Designing a minibinder against a Bacteroidota ATPase

A surface that mixes aromatic rings with acidic side chains poses two chemical problems at once. A binder has to shield the rings from water, while offering the nearby carboxylates either a polar partner or room to stay solvated. The target here, an ATPase from a Bacteroidota bacterium (possibly a single domain of it), presented such a surface. All structures and binding outcomes below were computed, and none was measured.

Target sequence: MGTIKQEHFIKAPAEDIYNALVNPFAIELWSGYPARMSEEEGSEFEIWEGDIAGRNLKFEKNRMIQQEWYFGEQEESSVVTIWLYKEKKGTRIKLEHTHVPDSEMEEMEKGWKRYYFDALKHYFEE

Starting binder, 79 residues: SEEAELLAVTEMLEADPEGAEFRRQGLPLPPRTPELLQELEAPPNSDALIERFRAAHRAYMESQFPGLAEFRRRLREGR

Predicted complex (target, then binder):
Amino acid sequence: MGTIKQEHFIKAPAEDIYNALVNPFAIELWSGYPARMSEEEGSEFEIWEGDIAGRNLKFEKNRMIQQEWYFGEQEESSVVTIWLYKEKKGTRIKLEHTHVPDSEMEEMEKGWKRYYFDALKHYFEE
Amino acid sequence: SEEAELLAVTEMLEADPEGAEFRRQGLPLPPRTPELLQELEAPPNSDALIERFRAAHRAYMESQFPGLAEFRRRLREGR
């Protein structure tokens, strides 16, 4: 089990980025595929038609989202936390994803950058 | 191209009252409009137009992020 930590910067207000993470229609636009999502603690979600599924744990409006991501057989919950820090020309984003299976670490690290945050950046900056 | 089709369908979507409302639900910013648009046959109703938009958008995203299908397959295998 490992922990992924990443930092990204997107030229958009934190409020807009937060909405893009919790609004299922916005998620479809930046991810390319239908999503199920709500800004409700305890609610289950699906991204990429269920290829990612999990449960929302905590929300701090415009500042933080925390989710459990479901992996197959796991003894400990895999937790994703995304923090948004407002800066003068955009938003700094910090990711922490704990308890990632060792066999998934390399691919998940690349996927967070390429298909999640690069896609989100493309959505706001193109 | 996928980009040209997406932009053409987006223009039609914004001109349709139900399509425009659908699009506003998730967009924090308006999309860019190119100087030239691909000419497309108009879908028969708002629901068909919205589905055409979803398909064009998906094709565009897949063209911009090659490898997405393989990444998604690996995610399913990890569940």

Each design was made from the best one so far, called the baseline, and compared with it. Edited residues always belong to the binder, and the partners they touch belong to the target.

The first edit was Phe71→Ile, in the binder's fifth helix, where the ring lay against target Trp48, Gly111 and Tyr115. In the model, it appeared to leave the binder far worse at binding, and it was dropped. No reliable placement emerged, but a short, branched side chain probably could not replace a flat ring among these aromatics.

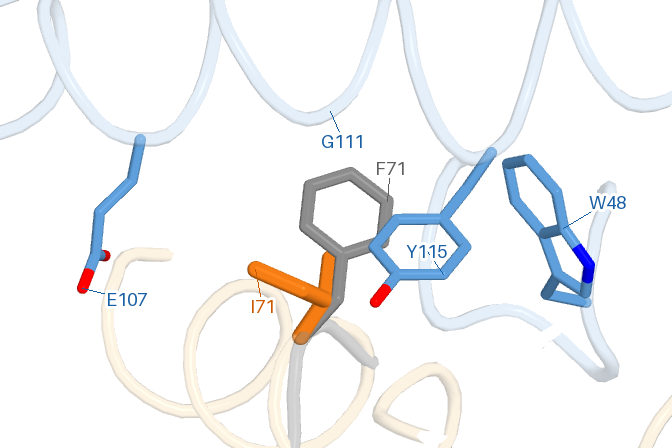
Phe71→Ile beside target Trp48, Gly111 and Tyr115, with the old side chain gray, the new one orange and target residues blue. In every panel, a dashed line is a polar contact in that particular model; the description keeps to bonds found in a majority of the models.

Pro28→Gly/Phe65→Leu/Leu68→Ile altered a proline touching target Asp16, a loop phenylalanine spanning Arg114, Tyr115, Asp118, Ala119 and His122, and a leucine on Tyr33, Trp48 and Tyr115. With these edits in the sequence, predicted affinity was lower, and the baseline stood. The complex was too uncertain to read. Losing the broad ring may have mattered, though that change was not isolated.

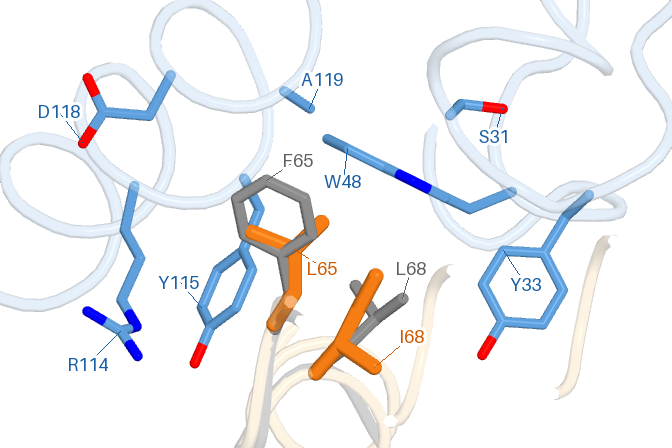
Phe65→Leu/Leu68→Ile with target Tyr33, Trp48, Tyr115 and Asp118.

In Asp16→Asn/Ala20→Ser/Leu27→Thr, only the leucine, in the third helix, had a steady partner, target Tyr123. The computed result was essentially unaltered binding, and the edits were not kept. Thr27 met target Leu29 instead, perhaps trading one modest contact for another, while the other two positions still lacked partners.

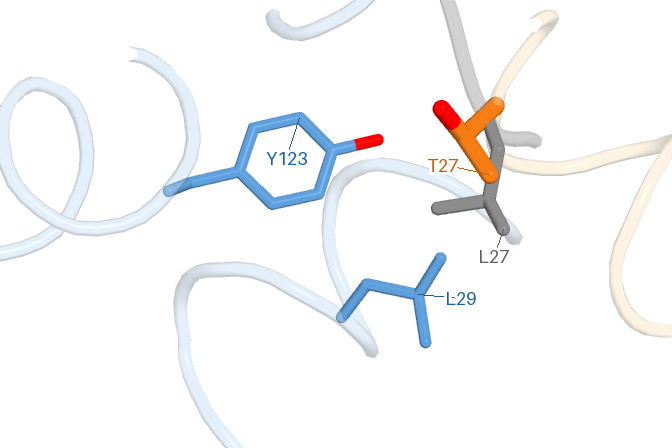
Leu27→Thr with target Leu29 and Tyr123.

Pro30→Arg/Phe71→Tyr changed a third-helix proline that had no regular contact and the ring lying on target Trp48, Gly111 and Tyr115. The predicted effect was a large improvement, and this became the baseline. Tyr71 kept the same partners, and Arg30 only grazed target Glu126. Elsewhere, binder Pro34 and Leu37 took over from Phe22 on target Phe25. The gain could reflect this repacking, the added hydroxyl, or both.

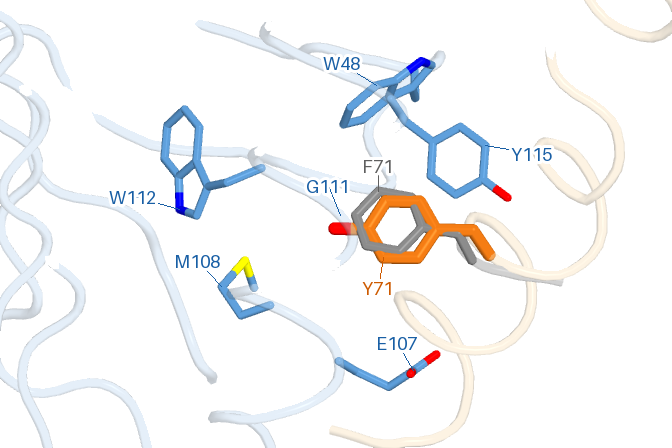
Phe71→Tyr among target Trp48, Gly111 and Tyr115.

Phe65→Leu/Arg72→Glu replaced the loop ring beside target Tyr115 and His122, along with a fifth-helix arginine. That arginine lay on target Tyr33 and Trp48, hydrogen-bonded to the Trp48 backbone, and formed salt bridges with Glu49 and Asp51. Relative to the baseline, this was modelled as a far poorer binder and was discarded. Leu65 reached only Tyr115 and Ala119, and Glu72 faced the two acids with a like charge. Repulsion and reduced coverage probably both contributed.

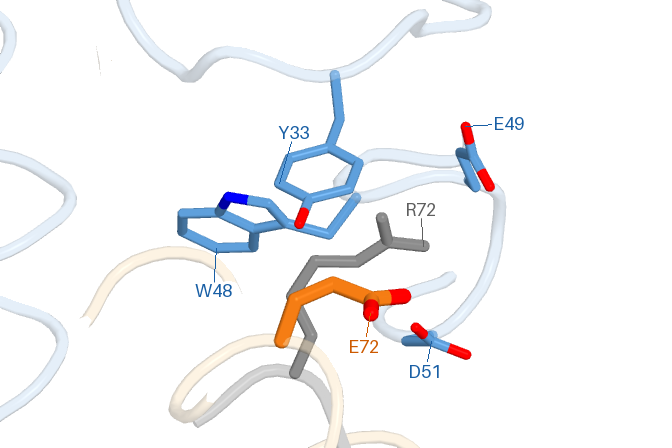
Arg72→Glu with target Tyr33, Trp48, Glu49 and Asp51.

The binder was next changed by Pro34→Val/Met61→Phe/Leu68→Ile. The proline had covered target Phe25, Ala26 and Leu29, the fourth-helix methionine Gly32, and the leucine Tyr33 and Tyr115. What followed was a predicted impairment, so the baseline stayed. Phe61 spread over Ser31, Gly32, Tyr33 and Ala119, and Ile68 kept its partners, but binder Val34 and Leu37 lost hold of the Phe25 patch. That loss may have outweighed the ring's wider reach.

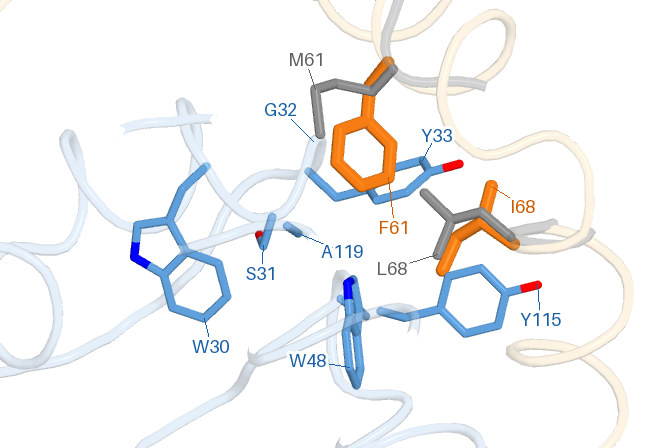
Met61→Phe/Leu68→Ile with target Ser31, Gly32, Tyr33 and Tyr115.

Pro34→Ala/Arg58→Leu removed the same proline and a fourth-helix arginine that rested on target Tyr33 and paired with Glu49. In the model, the pair appeared to make binding far worse, and neither was retained. Leu58 still touched Tyr33 but could form no salt bridge, while binder Ala34 and Leu37 came away from the Phe25 patch. Either loss could explain the result.

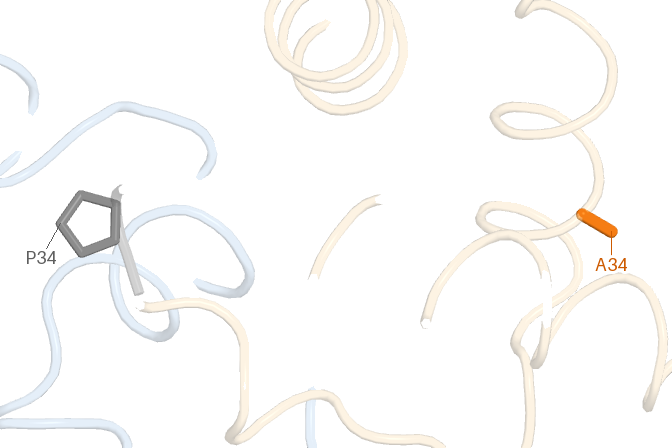
Pro34→Ala, with the old binder overlaid on the new pose and no target residue near enough to draw.

Pro31→Gln/Glu41→Tyr/Leu68→Ile involved a proline brushing target Leu29, a third-helix glutamate against Phe25, and the leucine on Tyr33 and Tyr115. Once these edits were in, expected affinity was higher, and all three entered the baseline. Tyr41 lay on Phe25 and hydrogen-bonded to Glu28, Gln31 had no stable partner, and Ile68 kept its contacts. Binder Arg32 also gained a bond to the target His122 backbone. Replacing an acid with a hydrogen-bonding ring near Glu28 was a plausible, though unisolated, cause.

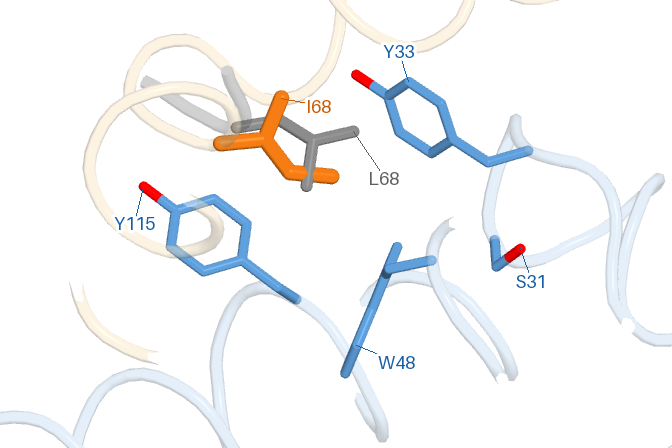
Leu68→Ile with target Tyr33, Trp48 and Tyr115.

Phe53→His/Arg58→Asn/Arg76→Tyr changed a ring in light contact with target Leu29 and two arginines paired with Glu49 and Asp51, respectively. Computed binding was much weaker, and the design was set aside. With no dependable complex, new contacts could not be assigned. Removing two positive charges opposite an acidic patch was the likeliest explanation.

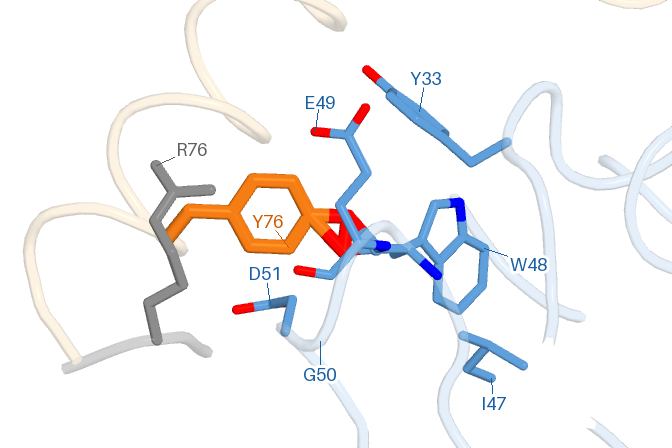
Arg76→Tyr with target Trp48, Glu49 and Asp51.

In Leu29→Val/Arg74→Trp/Leu75→Gln, binder Leu29 had touched target Glu126, Arg74 had touched Glu107, and Leu75 had nestled among Trp48, Asp51, Ile52 and Met108. Against the baseline, which stayed, the predicted effect was a large reduction in binding. Val29 lost its contact, Trp74 lay across Glu104, Glu107 and Met108, and Gln75 retained only Trp48 and Ile52. A polar amide probably suited this largely greasy site poorly, although binder Arg32 also lost hydrogen bonds.

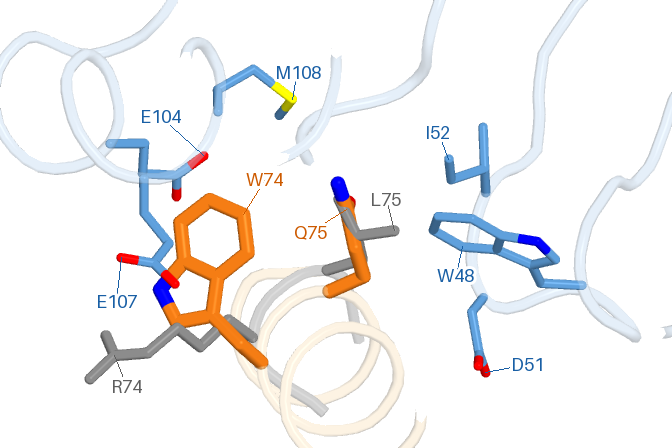
Arg74→Trp/Leu75→Gln with target Trp48, Ile52, Glu107 and Met108.

Arg32→Gln/Phe65→Tyr/Arg72→Tyr replaced an arginine bonded to the backbone of target His122, Tyr123 and Glu126, the loop ring beside Tyr115, and the arginine bridging Glu49 and Asp51. The edits made a far poorer predicted binder and were rejected. Gln32 merely skimmed target Leu29 and Tyr123. Tyr65 and Tyr72 found backbone hydrogen bonds at Asp118 and Tyr115, respectively, but these apparently could not repay the loss of the arginines' interactions.

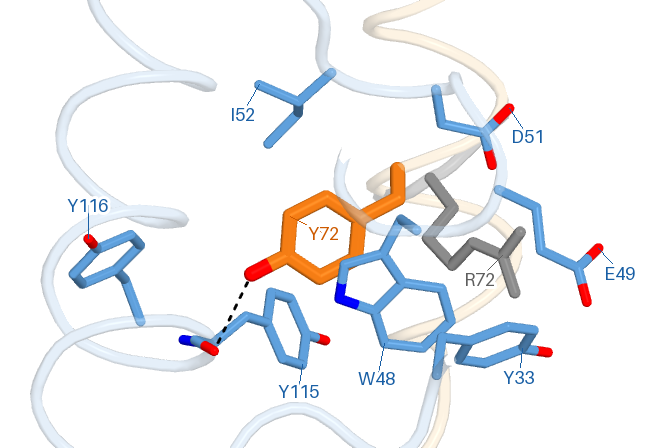
Arg72→Tyr with target Trp48, Glu49, Asp51 and Tyr115.

Leu27→Trp/Gly67→Ile/Arg72→His altered a leucine just reaching target Leu29, a glycine whose backbone bonded to Tyr115, and the same bridging arginine. A severe impairment followed in the prediction, leaving the baseline in place. The binder shifted: Trp27 had no steady partner, Ile67 pressed on Arg114 and Tyr115, and His72 turned to Ser31 and Tyr33. Histidine is shorter and mostly neutral, so lost salt bridges were again suspect, along with the added bulk at position 67.

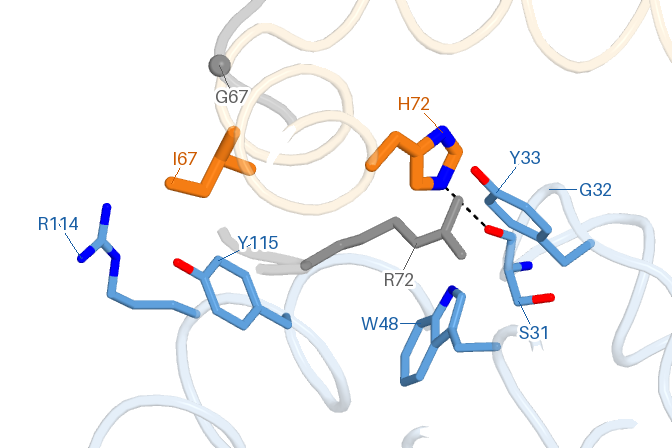
Gly67→Ile/Arg72→His with target Ser31, Tyr33, Arg114 and Tyr115, the old binder overlaid on the new pose.

Pro34→Val/His57→Tyr/Met61→Phe changed the proline on target Phe25 and Ala26, a fourth-helix histidine bonded to the backbone of Glu28 and Leu29, and the methionine on Gly32. In the model, this appeared to improve binding, and it became the baseline. Val34 covered Phe25, Ala26 and Leu29, Tyr57 kept the Leu29 bond, and Phe61 lay along Trp30, Ser31 and Gly32. Binder Leu27 also gained target Tyr123 and Phe124, so broader nonpolar packing may have helped. The same valine and phenylalanine had appeared in an earlier, weaker design, suggesting that their value depended on the surrounding sequence.

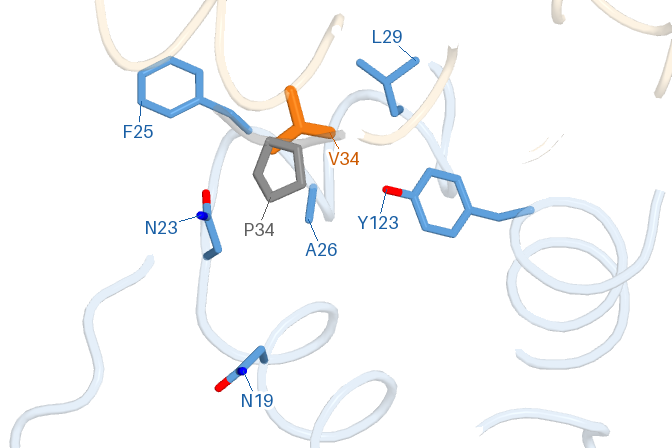
Pro34→Val with target Phe25, Ala26 and Leu29.

Val34→Glu/Tyr71→Trp replaced that valine on the Phe25 patch and the tyrosine on target Trp48, Gly111 and Tyr115. With both present, predicted affinity was far lower, and they were dropped. Glu34 hydrogen-bonded to Asn19 and Tyr123 but left Phe25 and Leu29, while Trp71 kept the same partners. A charge was probably unwelcome on the nonpolar patch, and the larger ring may have fitted less well.

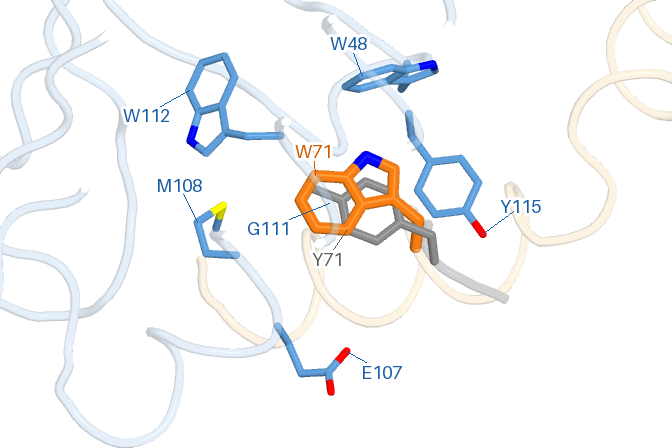
Tyr71→Trp among target Trp48, Gly111 and Tyr115.

Phe53→Tyr/Arg54→Tyr/Glu62→Asn fell within the fourth helix. Phe53 had no consistent partner, Arg54 touched target Pro34 and formed a salt bridge with Glu28, and Glu62 hydrogen-bonded to Tyr33. The calculation gave much weaker binding, and the baseline held. The binder could not be placed with confidence, so blaming the removal of the salt bridge remained a guess.

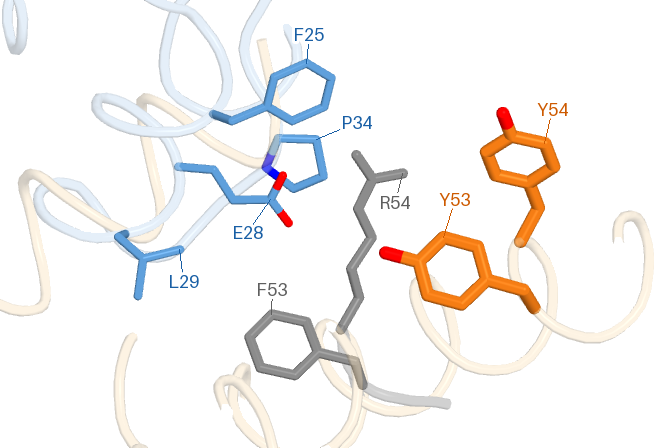
Phe53→Tyr/Arg54→Tyr overlaid on the earlier design's pose, with target Phe25, Glu28, Leu29 and Pro34.

Leu27→Ile moved a single branch point in the side chain resting on target Tyr123 and Phe124. Its modelled effect was a large reduction in binding, and leucine stayed. Ile27 lost both contacts, and binder Arg30 lost its bonds to the backbone of target Tyr123 and Glu126. Branching near the backbone may have unsettled this segment. Threonine, which branches similarly, had been tolerated earlier, but that was before Arg30 and this packing arrangement were present.

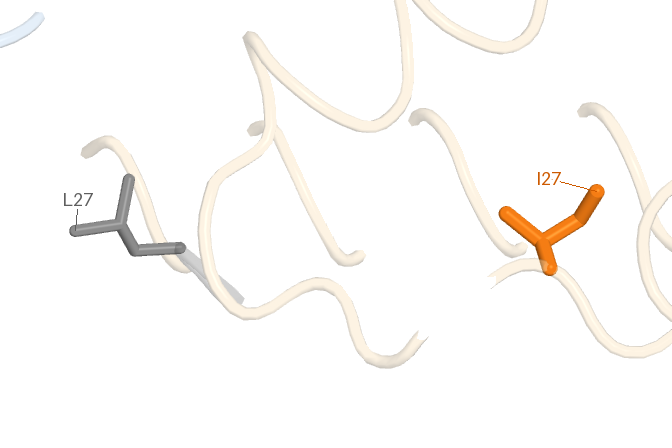
Leu27→Ile, with the old binder overlaid on the new pose and no target residue within drawing range.

Pro43→Glu changed a loop residue with no steady target contact. Relative to the baseline, it made a better predicted binder and was carried forward. Glu43 had no steady partner either, so the contacts did not explain the gain.

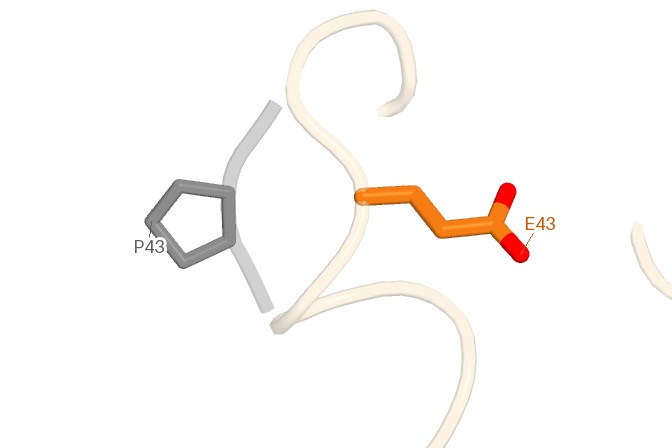
Pro43→Glu, with no target residue close enough to show.

The binder was then changed by Phe61→Leu, at the ring lying along target Trp30, Ser31 and Gly32. What followed was an impairment of computed binding, and phenylalanine was retained. Leu61 reached only Ser31, and binder Glu62 lost its bond to target Tyr33. A flat ring probably covered this stretch of backbone better.

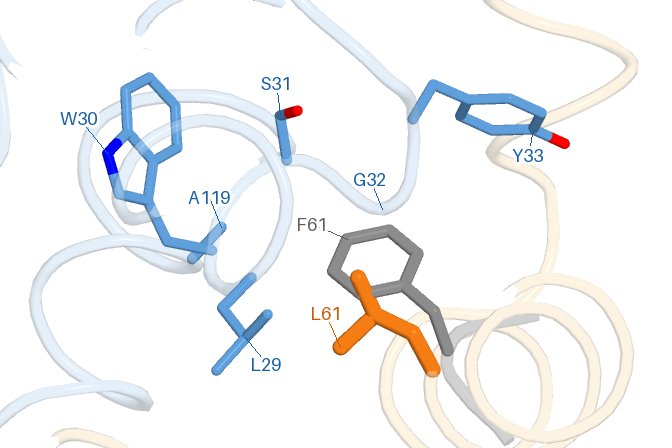
Phe61→Leu with target Trp30, Ser31, Gly32 and Tyr33.

Arg30→Pro/Tyr57→His/Tyr71→Phe restored three starting residues. Arg30 had bonded to the backbone of target Tyr123 and Glu126, Tyr57 to that of Leu29, and Tyr71 had lain on Trp48, Gly111 and Tyr115. In the model, the binder appeared far worse at binding, and the edits were not adopted. Pro30 touched Tyr123 without hydrogen bonds, and binder Val34 left target Phe25 and Ala26. Because His57 and Phe71 stayed engaged, suspicion fell on position 30, though its effect was not isolated.

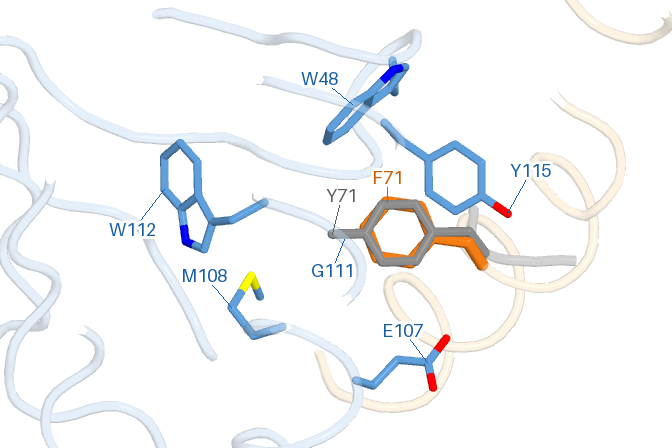
Tyr71→Phe among target Trp48, Gly111 and Tyr115.

The best design overall was the baseline reached with Pro43→Glu. It carried Pro30→Arg/Pro31→Gln/Pro34→Val/Glu41→Tyr/Pro43→Glu/His57→Tyr/Met61→Phe/Leu68→Ile/Phe71→Tyr and was predicted to bind far better than the start, through a confidently modelled interface.

Final sequence: SEEAELLAVTEMLEADPEGAEFRRQGLPLRQRTVELLQELYAEPNSDALIERFRAAYRAYFESQFPGIAEYRRRLREGR

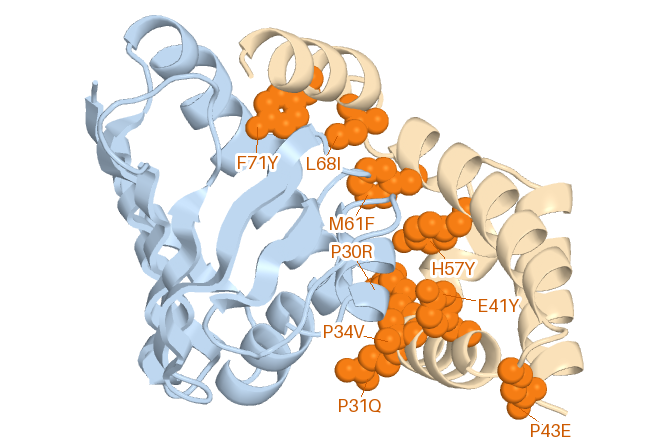
The final complex, with the target pale blue, the binder pale orange and side chains that differ from the start as orange spheres.

Around target Trp48 and Tyr115, the predictions favored phenylalanine at binder position 65, glycine at 67, aliphatic side chains at 68 and 75, and a six-membered aromatic ring at 71, tyrosine in the best design. They also favored a phenyl ring at 61 over target Gly32, and leucine at 27 against Tyr123 and Phe124. Binder Val34, Leu37 and Tyr41 covered target Phe25, while binder Arg30 and Tyr57 bonded to the target's backbone. Arginines at 54, 58, 72, 74 and 76 answered the target's acids Glu28, Glu49, Asp51 and Glu107.

The clearest things to avoid, each tested alone, were isoleucine at 71, leucine at 61, and isoleucine at 27 in the later interface. Grouped edits argued less directly against polar residues at 34 or 75 and against giving up the acid-facing arginines. Overall, the predictions favored closely fitted nonpolar side chains on the target's aromatic patches, bordered by long, positively charged ones facing its carboxylates.